Q: The target is a DUF6894 family protein from an unclassified Bradyrhizobium.

Target sequence: MPRYVFRIRQGTYSSDVHVDLADHDAAWHEGAKVCSDLIRDVVEDLKDSPEWRLEVSDEADEPLYLFRLTAETFKKE

Starting nanobody: QVQLVESGGGLVQAGDSLRLSCAASGRKIKIHAIAWFRQAPGKEREFVAAIRWYFTGEYYADSVRGRFTISKDNAKNTVNLRMNSLKSEDTAIYYCAAMLNSDSDDFYDESEYDYWGQGTQVTVSS

Folding the sequences together gives this model.
Amino acid sequence: MPRYVFRIRQGTYSSDVHVDLADHDAAWHEGAKVCSDLIRDVVEDLKDSPEWRLEVSDEADEPLYLFRLTAETFKKE
Amino acid sequence: QVQLVESGGGLVQAGDSLRLSCAASGRKIKIHAIAWFRQAPGKEREFVAAIRWYFTGEYYADSVRGRFTISKDNAKNTVNLRMNSLKSEDTAIYYCAAMLNSDSDDFYDESEYDYWGQGTQVTVSS
């Protein structure tokens, strides 16, 4: 089973997770599932660290997908 | 901070089923995996099962594989351990634990777990 690397980045936080999945389409769906599940929890951090990223690569370290969740505060003028 | 609370322990007969729950609260975004460990009287604490919090992955000790099922309920923020075909050897205090280190693949190693619940007693009589 091919191994994929899921790289989480938020502010100074950095984490690499390895997952064995059938193919690139399974890797996309895994990334989407992670994003869907984490949204409920990430709100606690997005105001102070306004970008969360999930980068998906294959075992040759070729980039496949980037999932990004951002929050932006509009300044008053 | 992550807080874990176990429930569902009790006294059952051999061959029965029981369901344990581990409720997680606090900074859940930092959780990589939740595991169940157990400790029988006079024995060292041993790994039972683990599940990744956001990513796919379920892991079992050989002694429980095929009898126990670990699962996550996203709506309740709980991890459940369904224990079927219980044996007297399953008698123990069951602890729920949280791993924050997502670089670790050592789900069996209790030293990789940062937060622990208080434990719940499971007693299986003949």

A: All structures and outcomes here are computed, with each verdict resting on a score for the predicted interface rather than on an experiment.

Q: Numbering each chain sequentially, what does Y54->D in the binder's CDR2 do?

A: It is far inferior by the score. Y54 lies against the target's helical V34, D37, L38 and D41, hydrogen-bonding to D41. The variant has no reliable pose, probably because aspartate removes the ring and brings negative charge to an acidic surface.

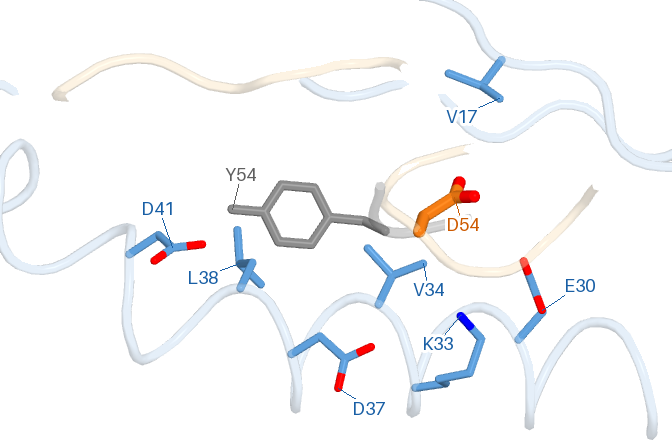
Y54->D on the parent's pose near target D37, L38 and D41, with the old side chain gray, the new one orange and target residues blue. Each close-up shows one of several predicted models, with close polar atoms joined by dashes; only those that persist from model to model count as bonds in the text.

Q: What about F55->N + D103->Q?

A: The score puts it far below the parent, and its placement is uncertain. In CDR2, F55 nestles among target F6, I8, V17, V19 and V34, while CDR3's D103 hydrogen-bonds to the target's D16 backbone. Polar asparagine likely suits that greasy patch poorly, though neither mutation is isolated.

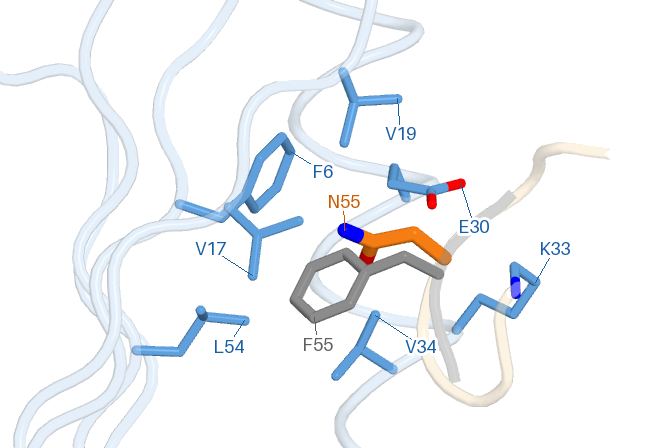
F55->N on the parent's pose, near target F6, V17 and V34.

Q: And F55->Y + D103->Y?

A: This too is far inferior, with no dependable pose. Tyrosine keeps the ring at 55 but may bury a hydroxyl among hydrophobic side chains. Losing D103's hydrogen bond could also matter.

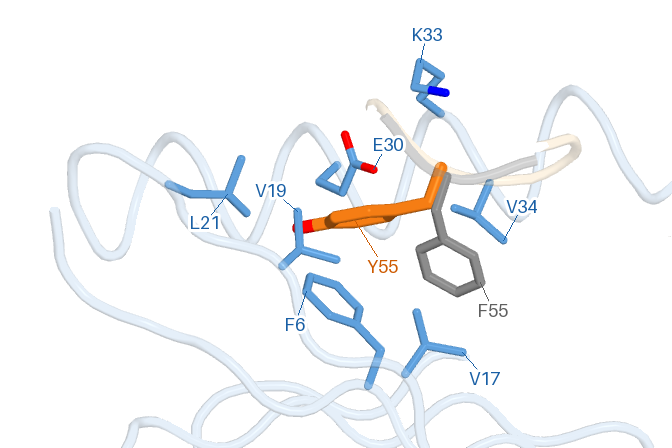
F55->Y on the parent's pose, near target F6, V19 and V34.

Q: How does S102->T in CDR3 fare?

A: It is about level with the parent, which stays. Serine's hydrogen bond to target S15 gives way to packing against S15 and V17, apparently an even trade.

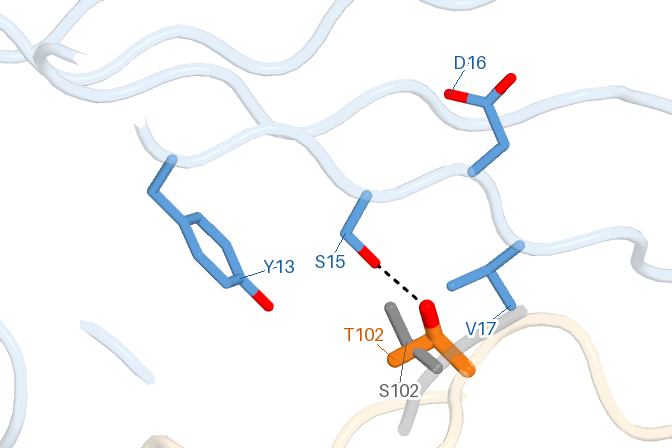
S102->T beside target S15 and V17.

Q: What happens with Y54->Q?

A: By the score, it is far inferior. Of tyrosine's target contacts, glutamine keeps only L38, and binder I29 loses target V42. A flexible amide seems unable to cover the helix as the ring does, even without aspartate's charge.

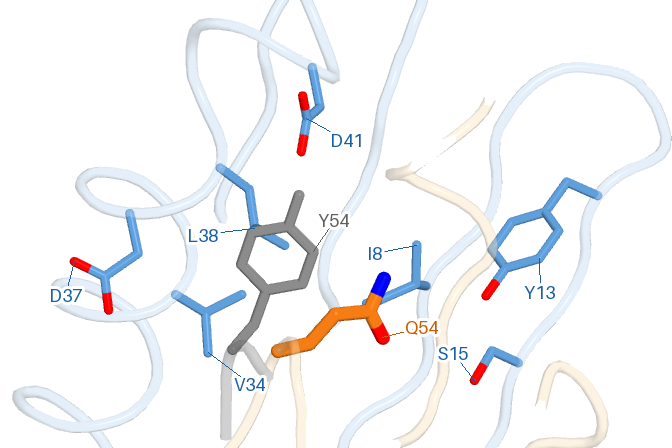
Y54->Q beside target V34, L38 and D41.

Q: And W53->M + F55->M in CDR2?

A: The pair is far inferior. Position 53 only grazes the target, at D41 before and D37 after. M55 retains much of the hydrophobic patch and adds target E30 but loses I8, while binder K28 loses its salt bridge to target D41. Hydrophobicity alone may not replace aromatic shape, though either mutation could be responsible.

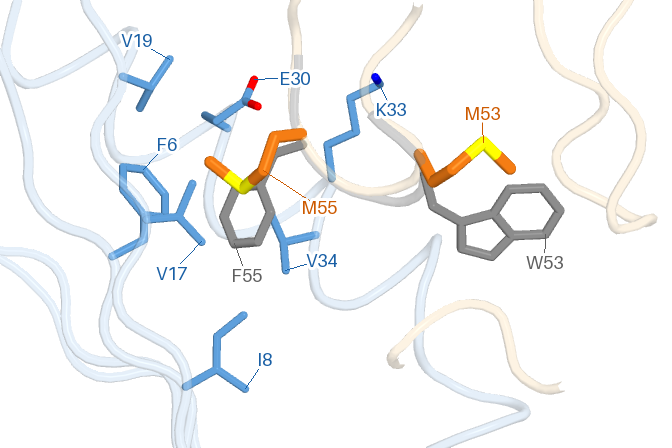
W53->M + F55->M with target F6, I8, V17 and V34.

Q: What does Y54->W give?

A: A variant inferior by the score. Tryptophan still rests on target D37 and L38, but gives up V34 and both the packing and hydrogen bond with D41. The larger ring appears only a partial substitute.

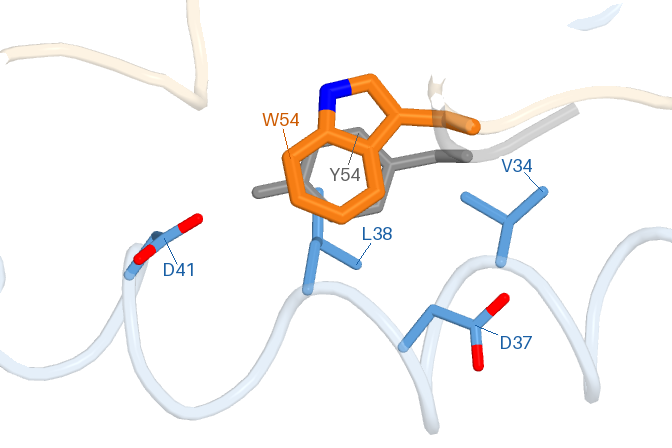
Y54->W with target D37, L38 and D41.

Q: How about K28->R + Y54->F?

A: It is also inferior. In CDR1, R28 keeps the salt bridge to target D41 but no longer packs there. F54 holds tyrosine's contacts except those with D41. That suggests the hydroxyl is useful, although both mutations reduce contact with the same aspartate.

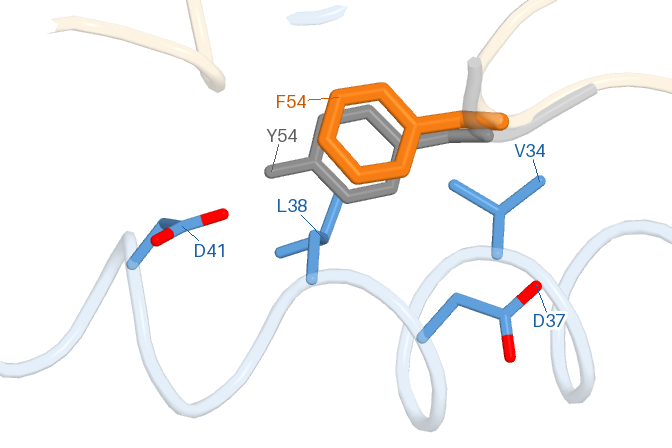
Y54->F with target V34, D37, L38 and D41.

Q: And S102->R?

A: This variant is superior by the score and becomes the parent. Where serine bonded to target S15, arginine lies against I8 and V17 and hydrogen-bonds to Y13. Binder D103 also gains packing with target S15. Arginine's long stem plausibly reaches hydrophobic strand surface that serine cannot.

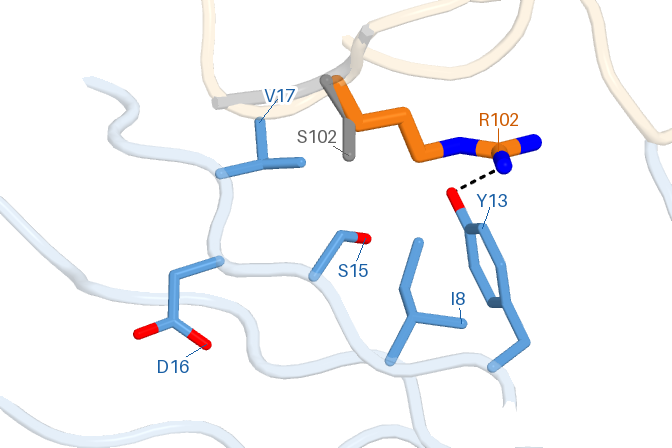
S102->R with target I8, Y13, S15 and V17.

Q: On that parent, what does F55->Y + T56->N do?

A: It comes out far inferior, with no trustworthy pose. The parent's F55 fills the hydrophobic patch, here including target L54, and T56 hydrogen-bonds to target E30. Both variants carrying Y55 fare badly, which fits an unwelcome hydroxyl, but each has a second mutation.

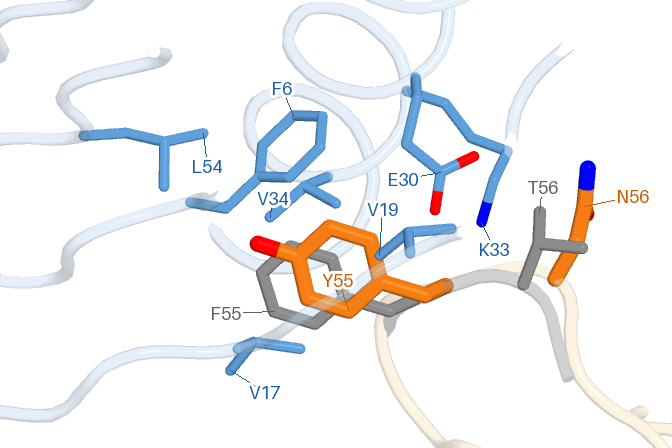
F55->Y + T56->N on the parent's pose, near target F6, E30 and V34.

Q: What about Y54->E + R102->F?

A: The score rates it inferior. E54 keeps target L38 but sits close to the like-charged D37, and F102 touches target V17 without I8 or Y13. Binder R27 also loses its salt bridge to target D45. The contacts don't explain why this drop is milder than with Y54->Q.

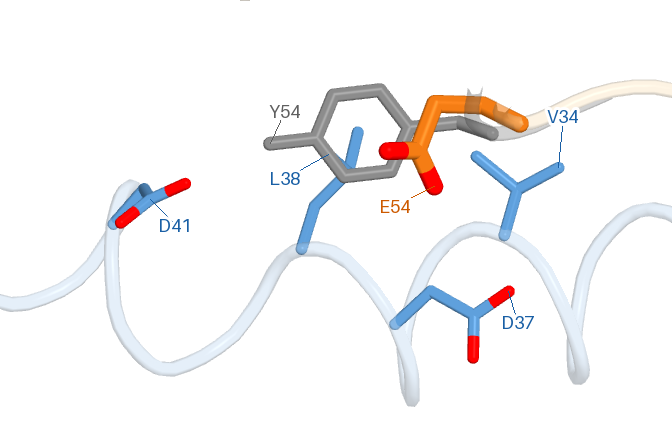
Y54->E near target D37, L38 and D41.

Q: And R52->E + R102->K?

A: It is far inferior and cannot be placed with confidence. In the parent, CDR2's R52 hydrogen-bonds to the target's H18 backbone. Glutamate reverses the charge and cannot donate such a bond, while lysine may not reproduce R102's contacts. Their shares are unresolved.

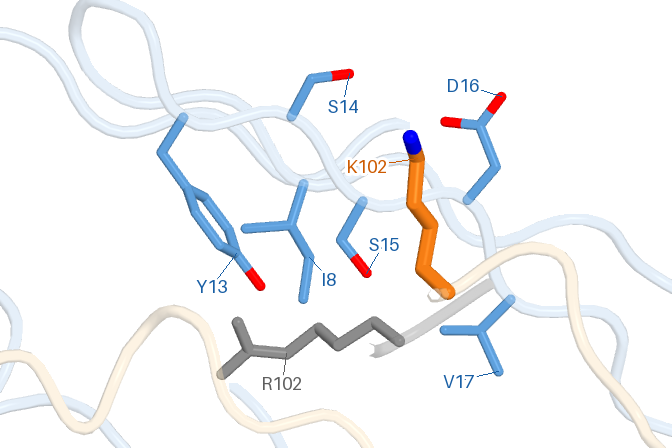
R102->K near target I8, Y13 and V17.

Q: How does H32->F + R102->Y compare?

A: It is superior by the score, and both mutations carry forward. In CDR1, F32 leans on target V17 as histidine did. Y102 keeps target I8 but lets go of V17 and Y13, and the binder's framework N74 gains a backbone hydrogen bond to target R40. Phenylalanine may match the nonpolar valine better, but neither mutation can take sole credit.

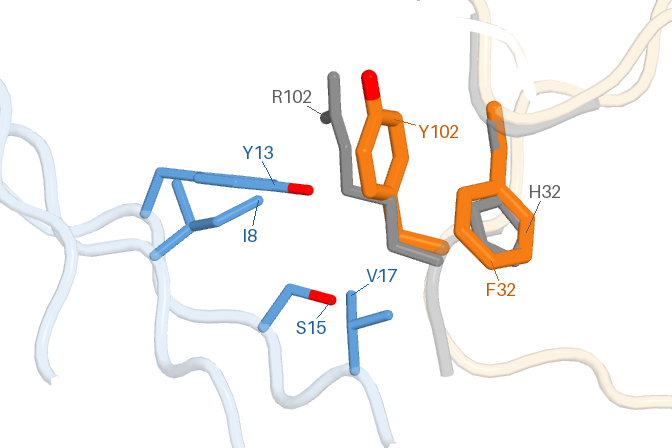
H32->F + R102->Y with target I8, Y13 and V17.

Q: What does F32->P do?

A: It is far inferior to the new parent. Proline makes no lasting target contact, so the V17 packing goes. Binder I29 loses target L38, and binder K30 replaces R27 in the salt bridge to target D45. Proline may be reshaping CDR1 as well as removing the aromatic ring.

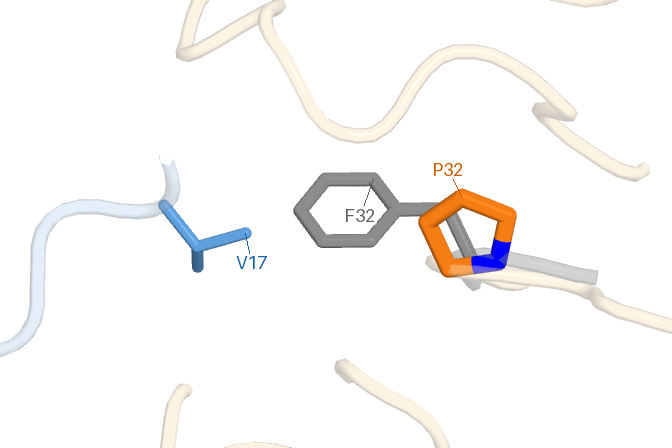
F32->P beside target V17.

Q: And I29->N + Y102->H?

A: By the score, this is far inferior. In CDR1, N29 keeps target D41 and V42 and adds a hydrogen bond to D45, but loses L38. H102 leaves target I8 and merely brushes S15. The new bond seemingly cannot repay the lost hydrophobic packing.

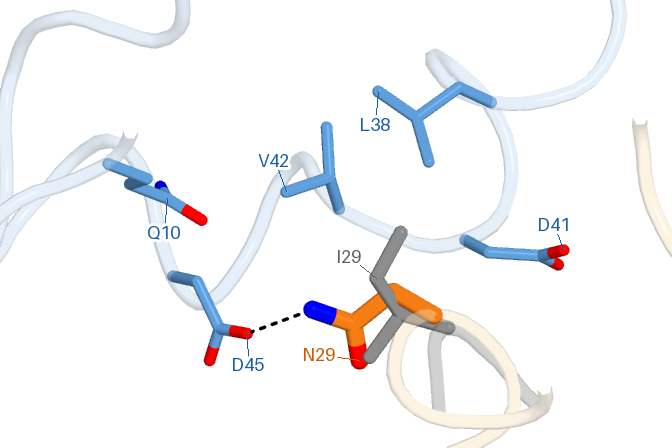
I29->N with target L38, D41, V42 and D45.

Q: What about R52->H + F55->A?

A: The result is far inferior, and no reliable pose emerges. Alanine probably leaves empty the space F55 fills among target F6, I8, V17, V34 and L54, and histidine may be too short to reach the target's H18 backbone.

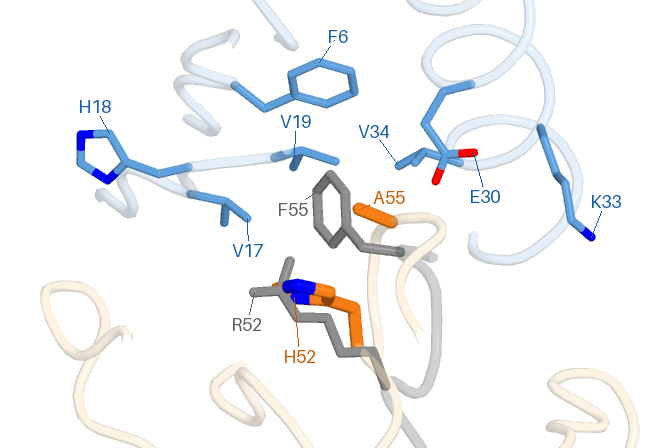
R52->H + F55->A on the parent's pose, near target F6, H18 and V34.

Q: Which design is best overall?

A: The one carrying H32->F + S102->Y, reached by way of R102. By the score it is far superior to the start, and its interface is confidently predicted.

Final sequence: QVQLVESGGGLVQAGDSLRLSCAASGRKIKIFAIAWFRQAPGKEREFVAAIRWYFTGEYYADSVRGRFTISKDNAKNTVNLRMNSLKSEDTAIYYCAAMLNYDSDDFYDESEYDYWGQGTQVTVSS

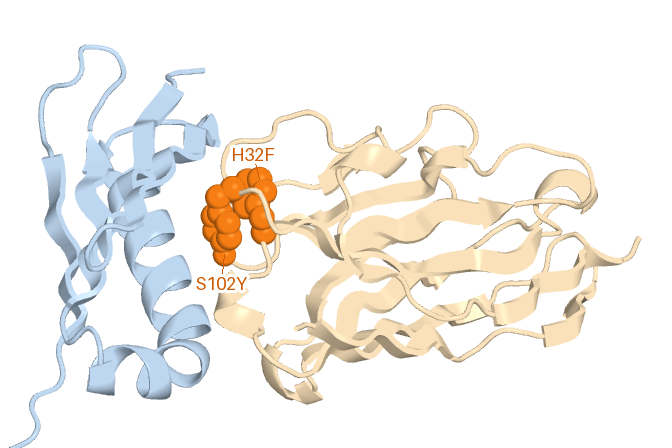
The whole final complex, with the target pale blue, the binder pale orange, and binder side chains F32 and Y102 as orange spheres.

Q: What does this target want from a binder?

A: The predictions favor an aromatic pair in CDR2: F55 in the hydrophobic patch between the target's strands and helix, and Y54 along that helix, hydrogen-bonding to target D41. Around them, they favor nonpolar I29 against target L38 and V42, a ring at 32 on target V17, and a side chain at 102 that reaches target I8, such as arginine or tyrosine.

Polar links complete the modelled interface, with binder R27, R52, T56 and D103 meeting target D45, H18, E30 and D16 respectively, though none is tested alone. The predictions disfavor replacing Y54, even with another aromatic, and putting proline at 32. On the less direct evidence of paired mutations, they also disfavor replacing F55 or R52, or making position 29 polar.